Designing a minibinder against Mycobacterium tuberculosis ferredoxin

This site on Mycobacterium tuberculosis ferredoxin is mostly loop, mixing small nonpolar side chains with acidic groups and exposed backbone. A binder has to cover the nonpolar patches while giving the polar groups either partners or access to water. The candidate is a helical minibinder of 86 residues. All structures and binding effects here are computed predictions, not experimental measurements.

Target sequence: TYVIGSECVDVMDKSCVQECPVDCIYEGARMLYINPDECVDCGACKPACRVEAIYWEGDLPDDQHQHLGDNAAFFHQVLPGRVAPLGSPGGAAAVGPIGVDTPLVAAIPVECP

Starting binder sequence: GGLERMKRRLLSVLEELRRIFRRNGKRRYEKAVRMMMEQVERSETEEEAERRRRKVLLFMSVIAPDVEKMSEEDRELFRRLKRELQ

Predicted starting complex, target first:
Amino acid sequence: TYVIGSECVDVMDKSCVQECPVDCIYEGARMLYINPDECVDCGACKPACRVEAIYWEGDLPDDQHQHLGDNAAFFHQVLPGRVAPLGSPGGAAAVGPIGVDTPLVAAIPVECP
Amino acid sequence: GGLERMKRRLLSVLEELRRIFRRNGKRRYEKAVRMMMEQVERSETEEEAERRRRKVLLFMSVIAPDVEKMSEEDRELFRRLKRELQ
């Protein structure tokens, strides 16, 4: 799977969304998340990201490794304010912005100007 | 051996898919297929090639609704290509 790391937090460039052939990139509040069960490993999203936040799972820097599990948790765990996991909805366009983040991402400090 | 035969089969299927998507104006799918072909060419183990085969099958399953809107000829070819990988 490809994984979105912390460089995306509070940026959400979204250029990657249009490149995904299976529409598996979902919008939280501060960050975008790739559904690892829907991802087909094509890599088209990576060069599109203007802040270079997208990594092949095998190339994650050590300080980004927690995002491998966290991108998956966005879909497999119950997010704040919801009653069930998102699972695999079959495409981000069908569900629109989710508007909430995982606890990990929500805890990341907001960058000051 | 086995690795080279699997890679050859995968690349043949992907090339035909690329042609289907090109003639149907599916630029996003064509680009994804081109990138998958590069990944298959770089595969050095049967495990890597098998992962690529499974991901191509997943891709084909997800986009099948868009293929159903194409010509009968392209739909039949798509089904045959999927069966060749299964």

At the start, binder helix 2 lies across target E19 to P21 and V40 to A44, while helix 3 reaches target residues including V22, V40, D41 and W56. Each trial is compared with the reference, the best design so far. Target residues are labelled as such, and all others are the binder's.

Trial 1 makes R28->K in helix 2, which is predicted to be harmless, with no clear gain. Lysine still rests against target E19 and P21, but its backbone hydrogen bond goes to target Q18 instead of C20, apparently an even exchange. The starting design remains the reference.

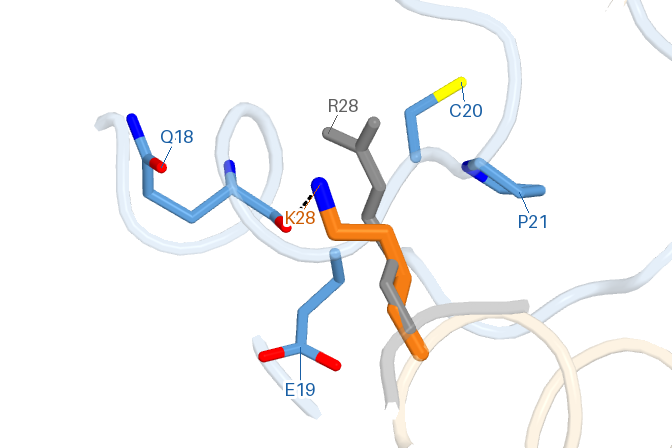
R28->K beside target Q18, E19, C20 and P21, with the old side chain gray, the new one orange and target residues blue. The close-ups each come from a single predicted structure, whose polar contacts are dashed; the text counts only contacts that most of the models share.

Trial 2, R52->Y in helix 3, probably comes out behind in the prediction. Either side chain only grazes target D41. Any cost may be indirect, since M36 leaves target V40 and R51 loses its salt bridge to target E57.

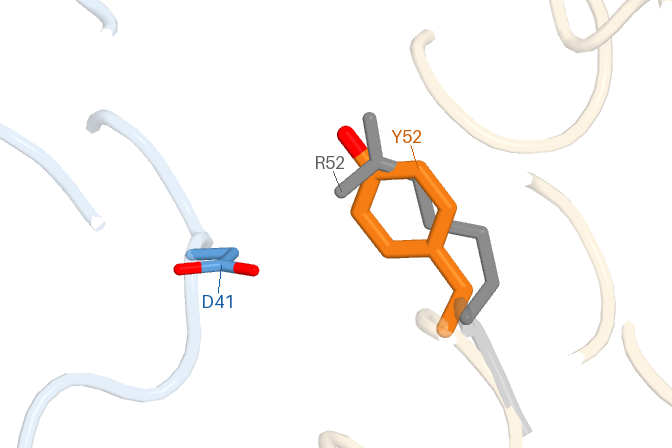
R52->Y beside target D41.

Trial 3 combines R51->H and V62->M in helix 3 and is predicted to be very harmful. The binder takes a different pose. R51 had paired with target D41 and E57 and leaned on target W56, whereas the shorter, mostly neutral histidine just brushes target D23. Position 62 moves from target V22 to target P21, C42 and A44. Either mutation could drive the shift.

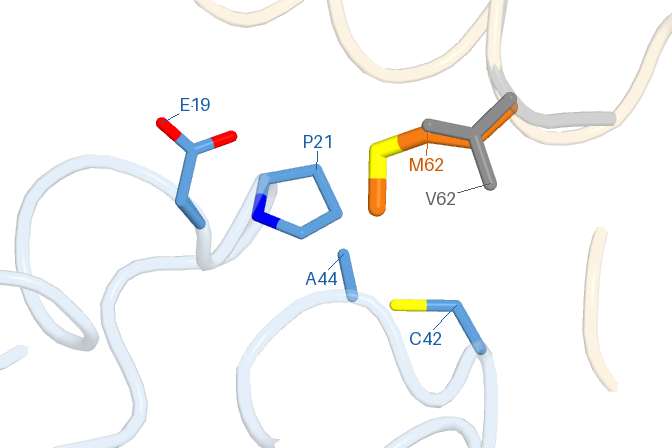
V62->M with target E19, P21, C42 and A44, the old binder laid onto the new pose.

Trial 4 pairs R28->K with E41->D in helix 2 and comes out behind in the prediction. Lysine repeats its contacts from trial 1, where it was harmless, so suspicion falls on E41->D. That position has no steady target contact, but aspartate suits helices less well than glutamate, which might explain why M36 slips off target V40.

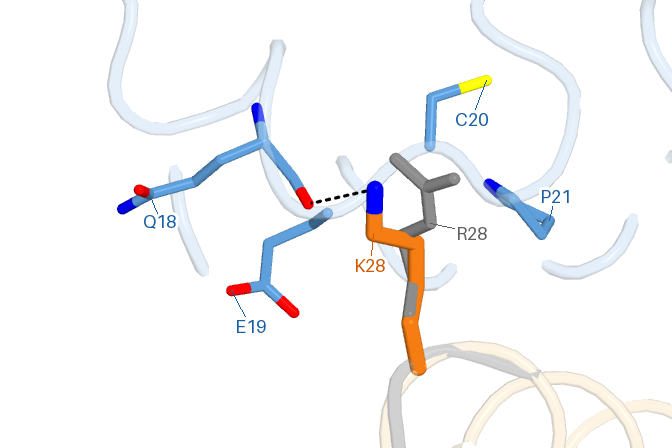
R28->K with target Q18, E19, C20 and P21.

In trial 5, R22->E in helix 1 is predicted to be probably harmful. Neither residue holds a target contact, yet R51 loses both salt bridges and M36 loses target V40. Meanwhile M35 reaches target P47, and R52 hydrogen-bonds to the backbone of target D41. Added negative charge may be unwelcome against an acidic partner.

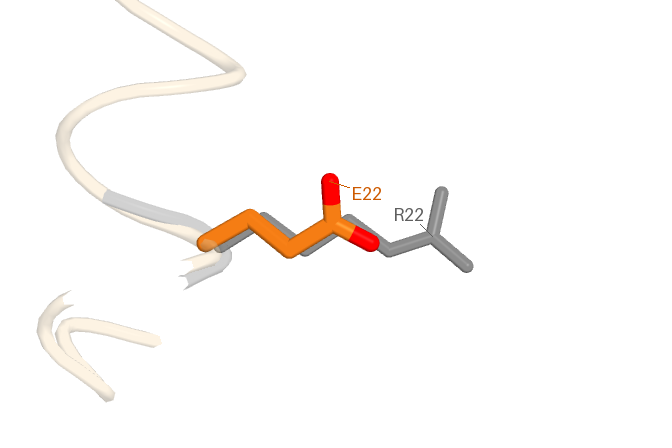
R22->E, with no target residue close enough to draw.

Trial 6 makes L10->I in helix 1 and F59->L in helix 3, and the pair comes out ahead in the prediction. Position 10 is off the interface, and L59 touches target P21 and V40 as the phenylalanine did. The contacts do not explain the gain or say which mutation supplies it. Both enter the reference.

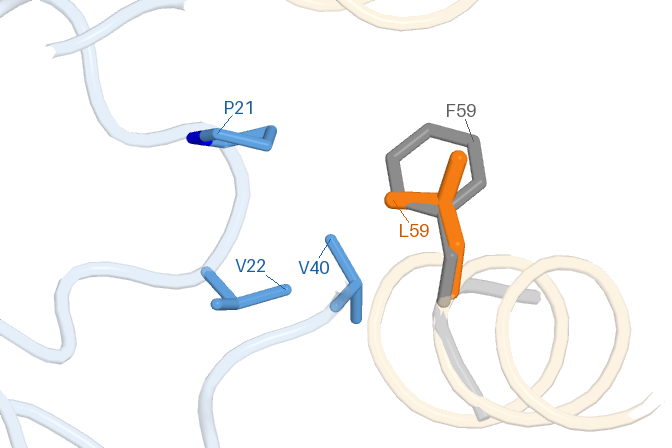
F59->L with target P21, V22 and V40.

Trial 7, L14->A in helix 1 with R28->K, is predicted to be helpful, and both mutations are carried forward. Position 28 again trades the backbone of target C20 for that of target Q18, and Q39 stops resting on target C42. Position 14 has no lasting target contact. Since lysine alone made little difference earlier, the gain may come from alanine altering the binder's own packing, or from the combination.

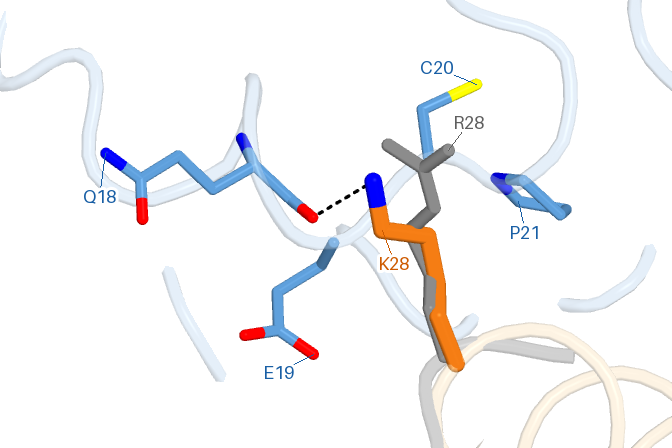
R28->K near target Q18, E19, C20 and P21.

Trial 8 tries K28->R and Y29->H in helix 2 and falls behind in the prediction. Arginine returns to the backbone of target C20 and gives up target Q18 and E19. Histidine stays on target P21 and adds a hydrogen bond to its backbone, while R27 gains a salt bridge to target E19. These new polar contacts seemingly fail to repay what is lost.

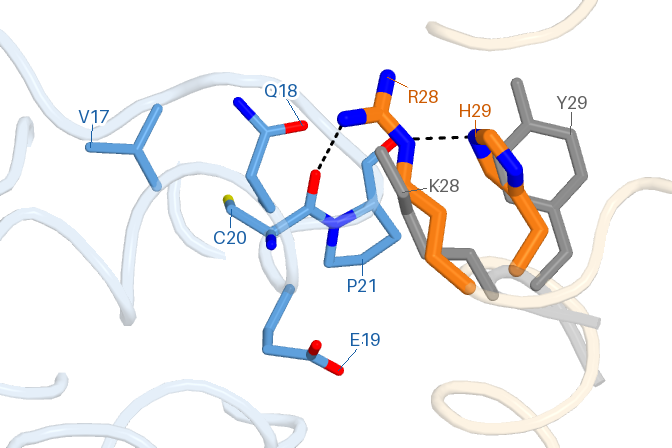
K28->R and Y29->H with target V17 through P21.

Trial 9 introduces S12->R in helix 1 and K26->F in the following loop, a pair predicted to be harmful. Neither position steadily touches the target before or after, and Q39 regains target C42, so the contacts leave the loss unexplained.

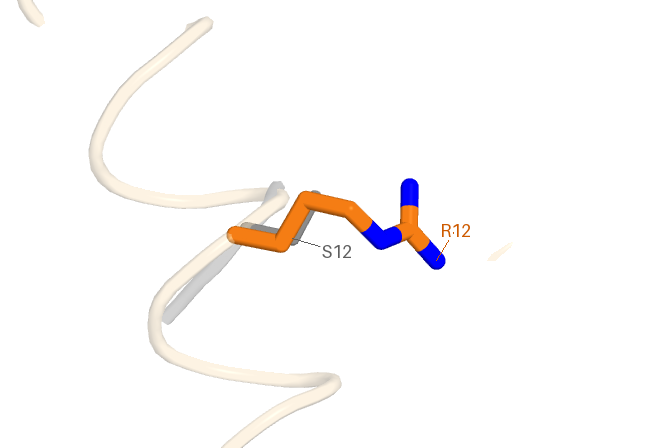
S12->R, with no target residue near enough to show.

With M35->V in helix 2 and K55->N in helix 3, trial 10 comes out far behind in the prediction. M35 had covered target G43 and A44, while K55 lay along target V40 and D41 and hydrogen-bonded to the backbone of target C39. In the altered pose, valine meets target V22 and G90, and asparagine meets target P21. Both replacements are shorter and may lack the necessary reach, though their effects cannot be separated.

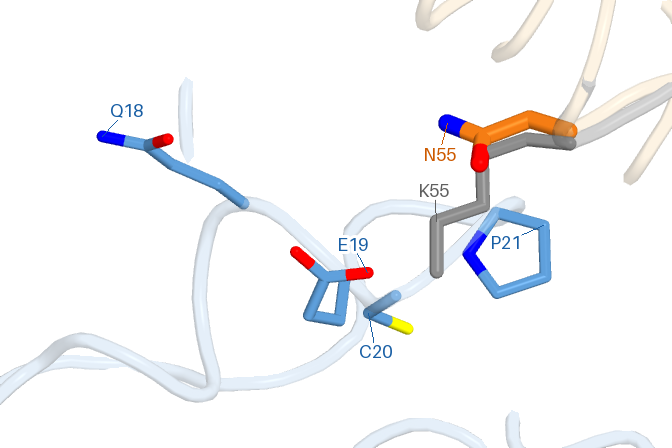
K55->N with target Q18 through P21, the old binder laid onto the new pose.

Trial 11, K28->R with Y29->F, is predicted to be harmful. Both positions keep their packing partners, but the hydrogen bond to target Q18 disappears and M35 leaves target G43. Q39 gains target C42, and R51 gains target W56. As in trial 8, arginine returns while tyrosine is removed, so either change could be responsible.

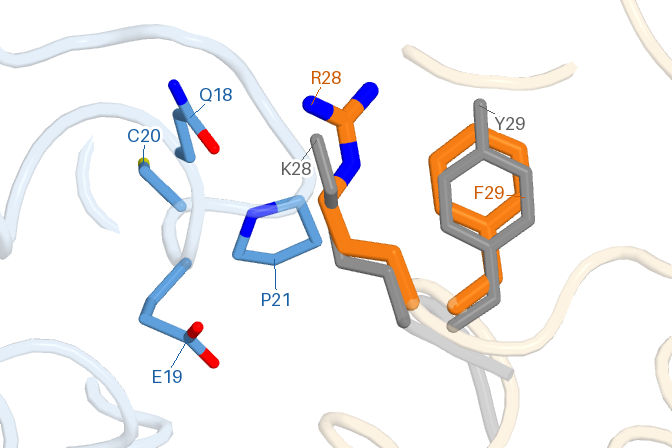
K28->R and Y29->F with target Q18 through P21.

Trial 12 makes R52->Y, comes out slightly ahead in the prediction and becomes the reference. By now R52 forms a salt bridge with target D41, and tyrosine lies against that residue instead. R51 gains target W56 but loses target E57, and Q39 loses its hydrogen bond to the backbone of target D41. The same mutation was probably harmful in trial 2, when it hardly reached the target, so its value appears to depend on the surrounding design.

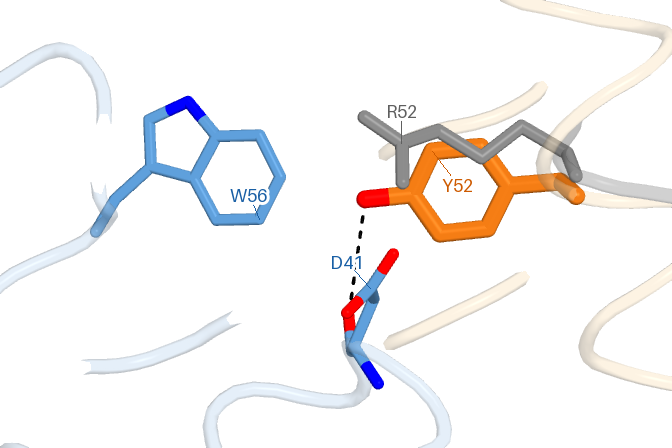
R52->Y with target D41 and W56.

Trial 13 joins I10->L with M35->F and is predicted to be slightly harmful. Position 10 remains off the interface. Phenylalanine keeps target G43 and A44 and adds target P47, while K55 gains a salt bridge to target D41. However, M36 loses target V40, and K28 exchanges its hydrogen bond to target Q18 for contact with target C20. The bulky ring may nudge helix 2, although the reversion could also matter.

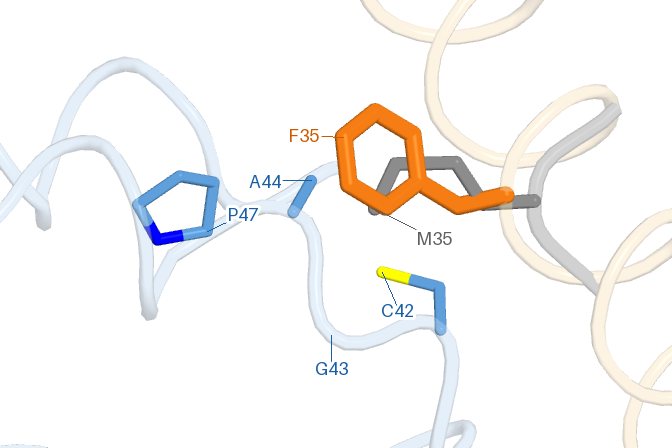
M35->F with target C42, G43, A44 and P47.

In trial 14, K26->E and L59->M together come out far behind in the prediction. In the reference, K26 has no steady target contact and L59 sits on target P21. The variant cannot be placed reliably, so there are no new contacts to interpret. Charge repulsion and a poorer fit of flexible methionine are both possible causes.

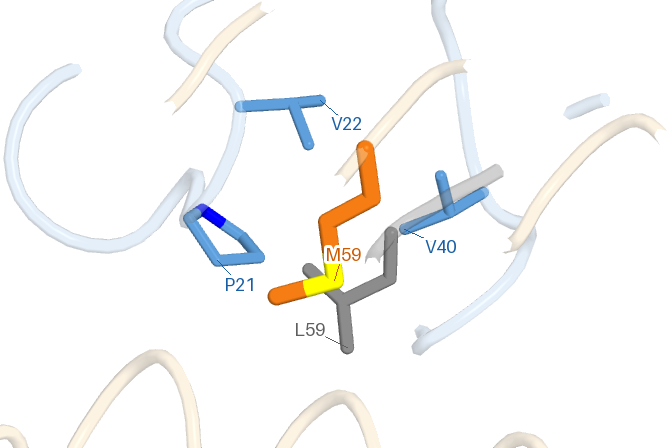
L59->M with target P21, V22 and V40.

Trial 15 makes M36->F in helix 2 and L58->K in helix 3, and is predicted to be strongly harmful. Both positions still touch target V40. Phenylalanine adds target D41, and lysine hydrogen-bonds to the backbone of target C39. Despite new salt bridges from R27 and K55, R51 loses target D41 and W56, and K28 loses target E19. Crowding by the ring, or a charge beside the nonpolar valine, could account for the loss.

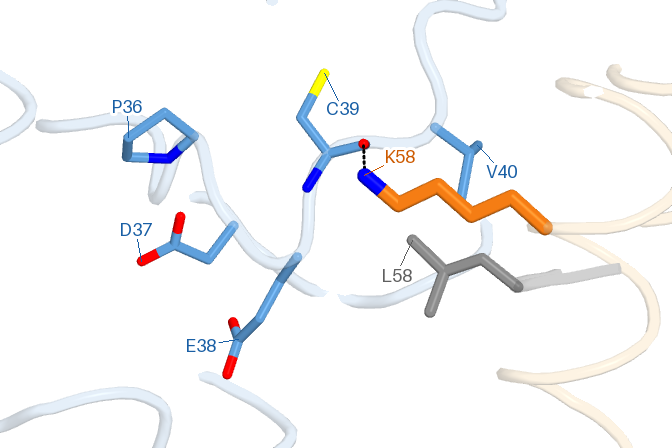
L58->K with target P36 through V40.

The best design is that of trial 12, carrying L10->I, L14->A, R28->K, R52->Y and F59->L. It comes out far ahead of the start in the prediction, with a confidently modelled interface.

Final binder sequence: GGLERMKRRILSVAEELRRIFRRNGKRKYEKAVRMMMEQVERSETEEEAERYRRKVLLLMSVIAPDVEKMSEEDRELFRRLKRELQ

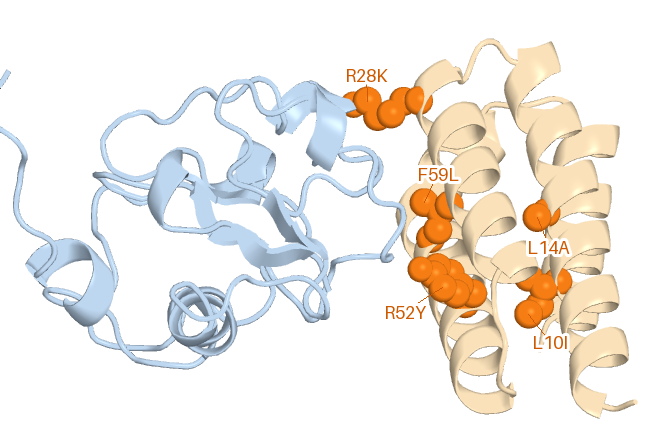
The final complex, with the target pale blue, the binder pale orange and side chains that differ from the start as orange spheres.

The predictions favor a largely nonpolar center built from helices 2 and 3. Y29, A32 and L59 surround target P21, M36 and L58 cover target V40, M35 spans target G43 and A44, and V62 meets target V22. Long, positively charged side chains complete the interface: K28 and K55 hydrogen-bond to the backbone at target Q18 and C39, while K31 and R51 pair with target E19 and D41. Tyrosine at 52 offers a small predicted benefit where it can rest on target D41. Helix 1 also deserves attention, since both of the plainer gains include a mutation there, away from the target.

The predictions disfavor variants that shorten R51 or K55, put phenylalanine at 35 or 36, replace Y29 or charge position 58, although each of these changes comes with a second mutation. Turning basic residues into glutamate also looks risky, even off the interface. Extra contacts alone are a poor guide, and the favored designs preserve the original pose, with nonpolar cover over the loops and basic side chains reaching the acids and backbone.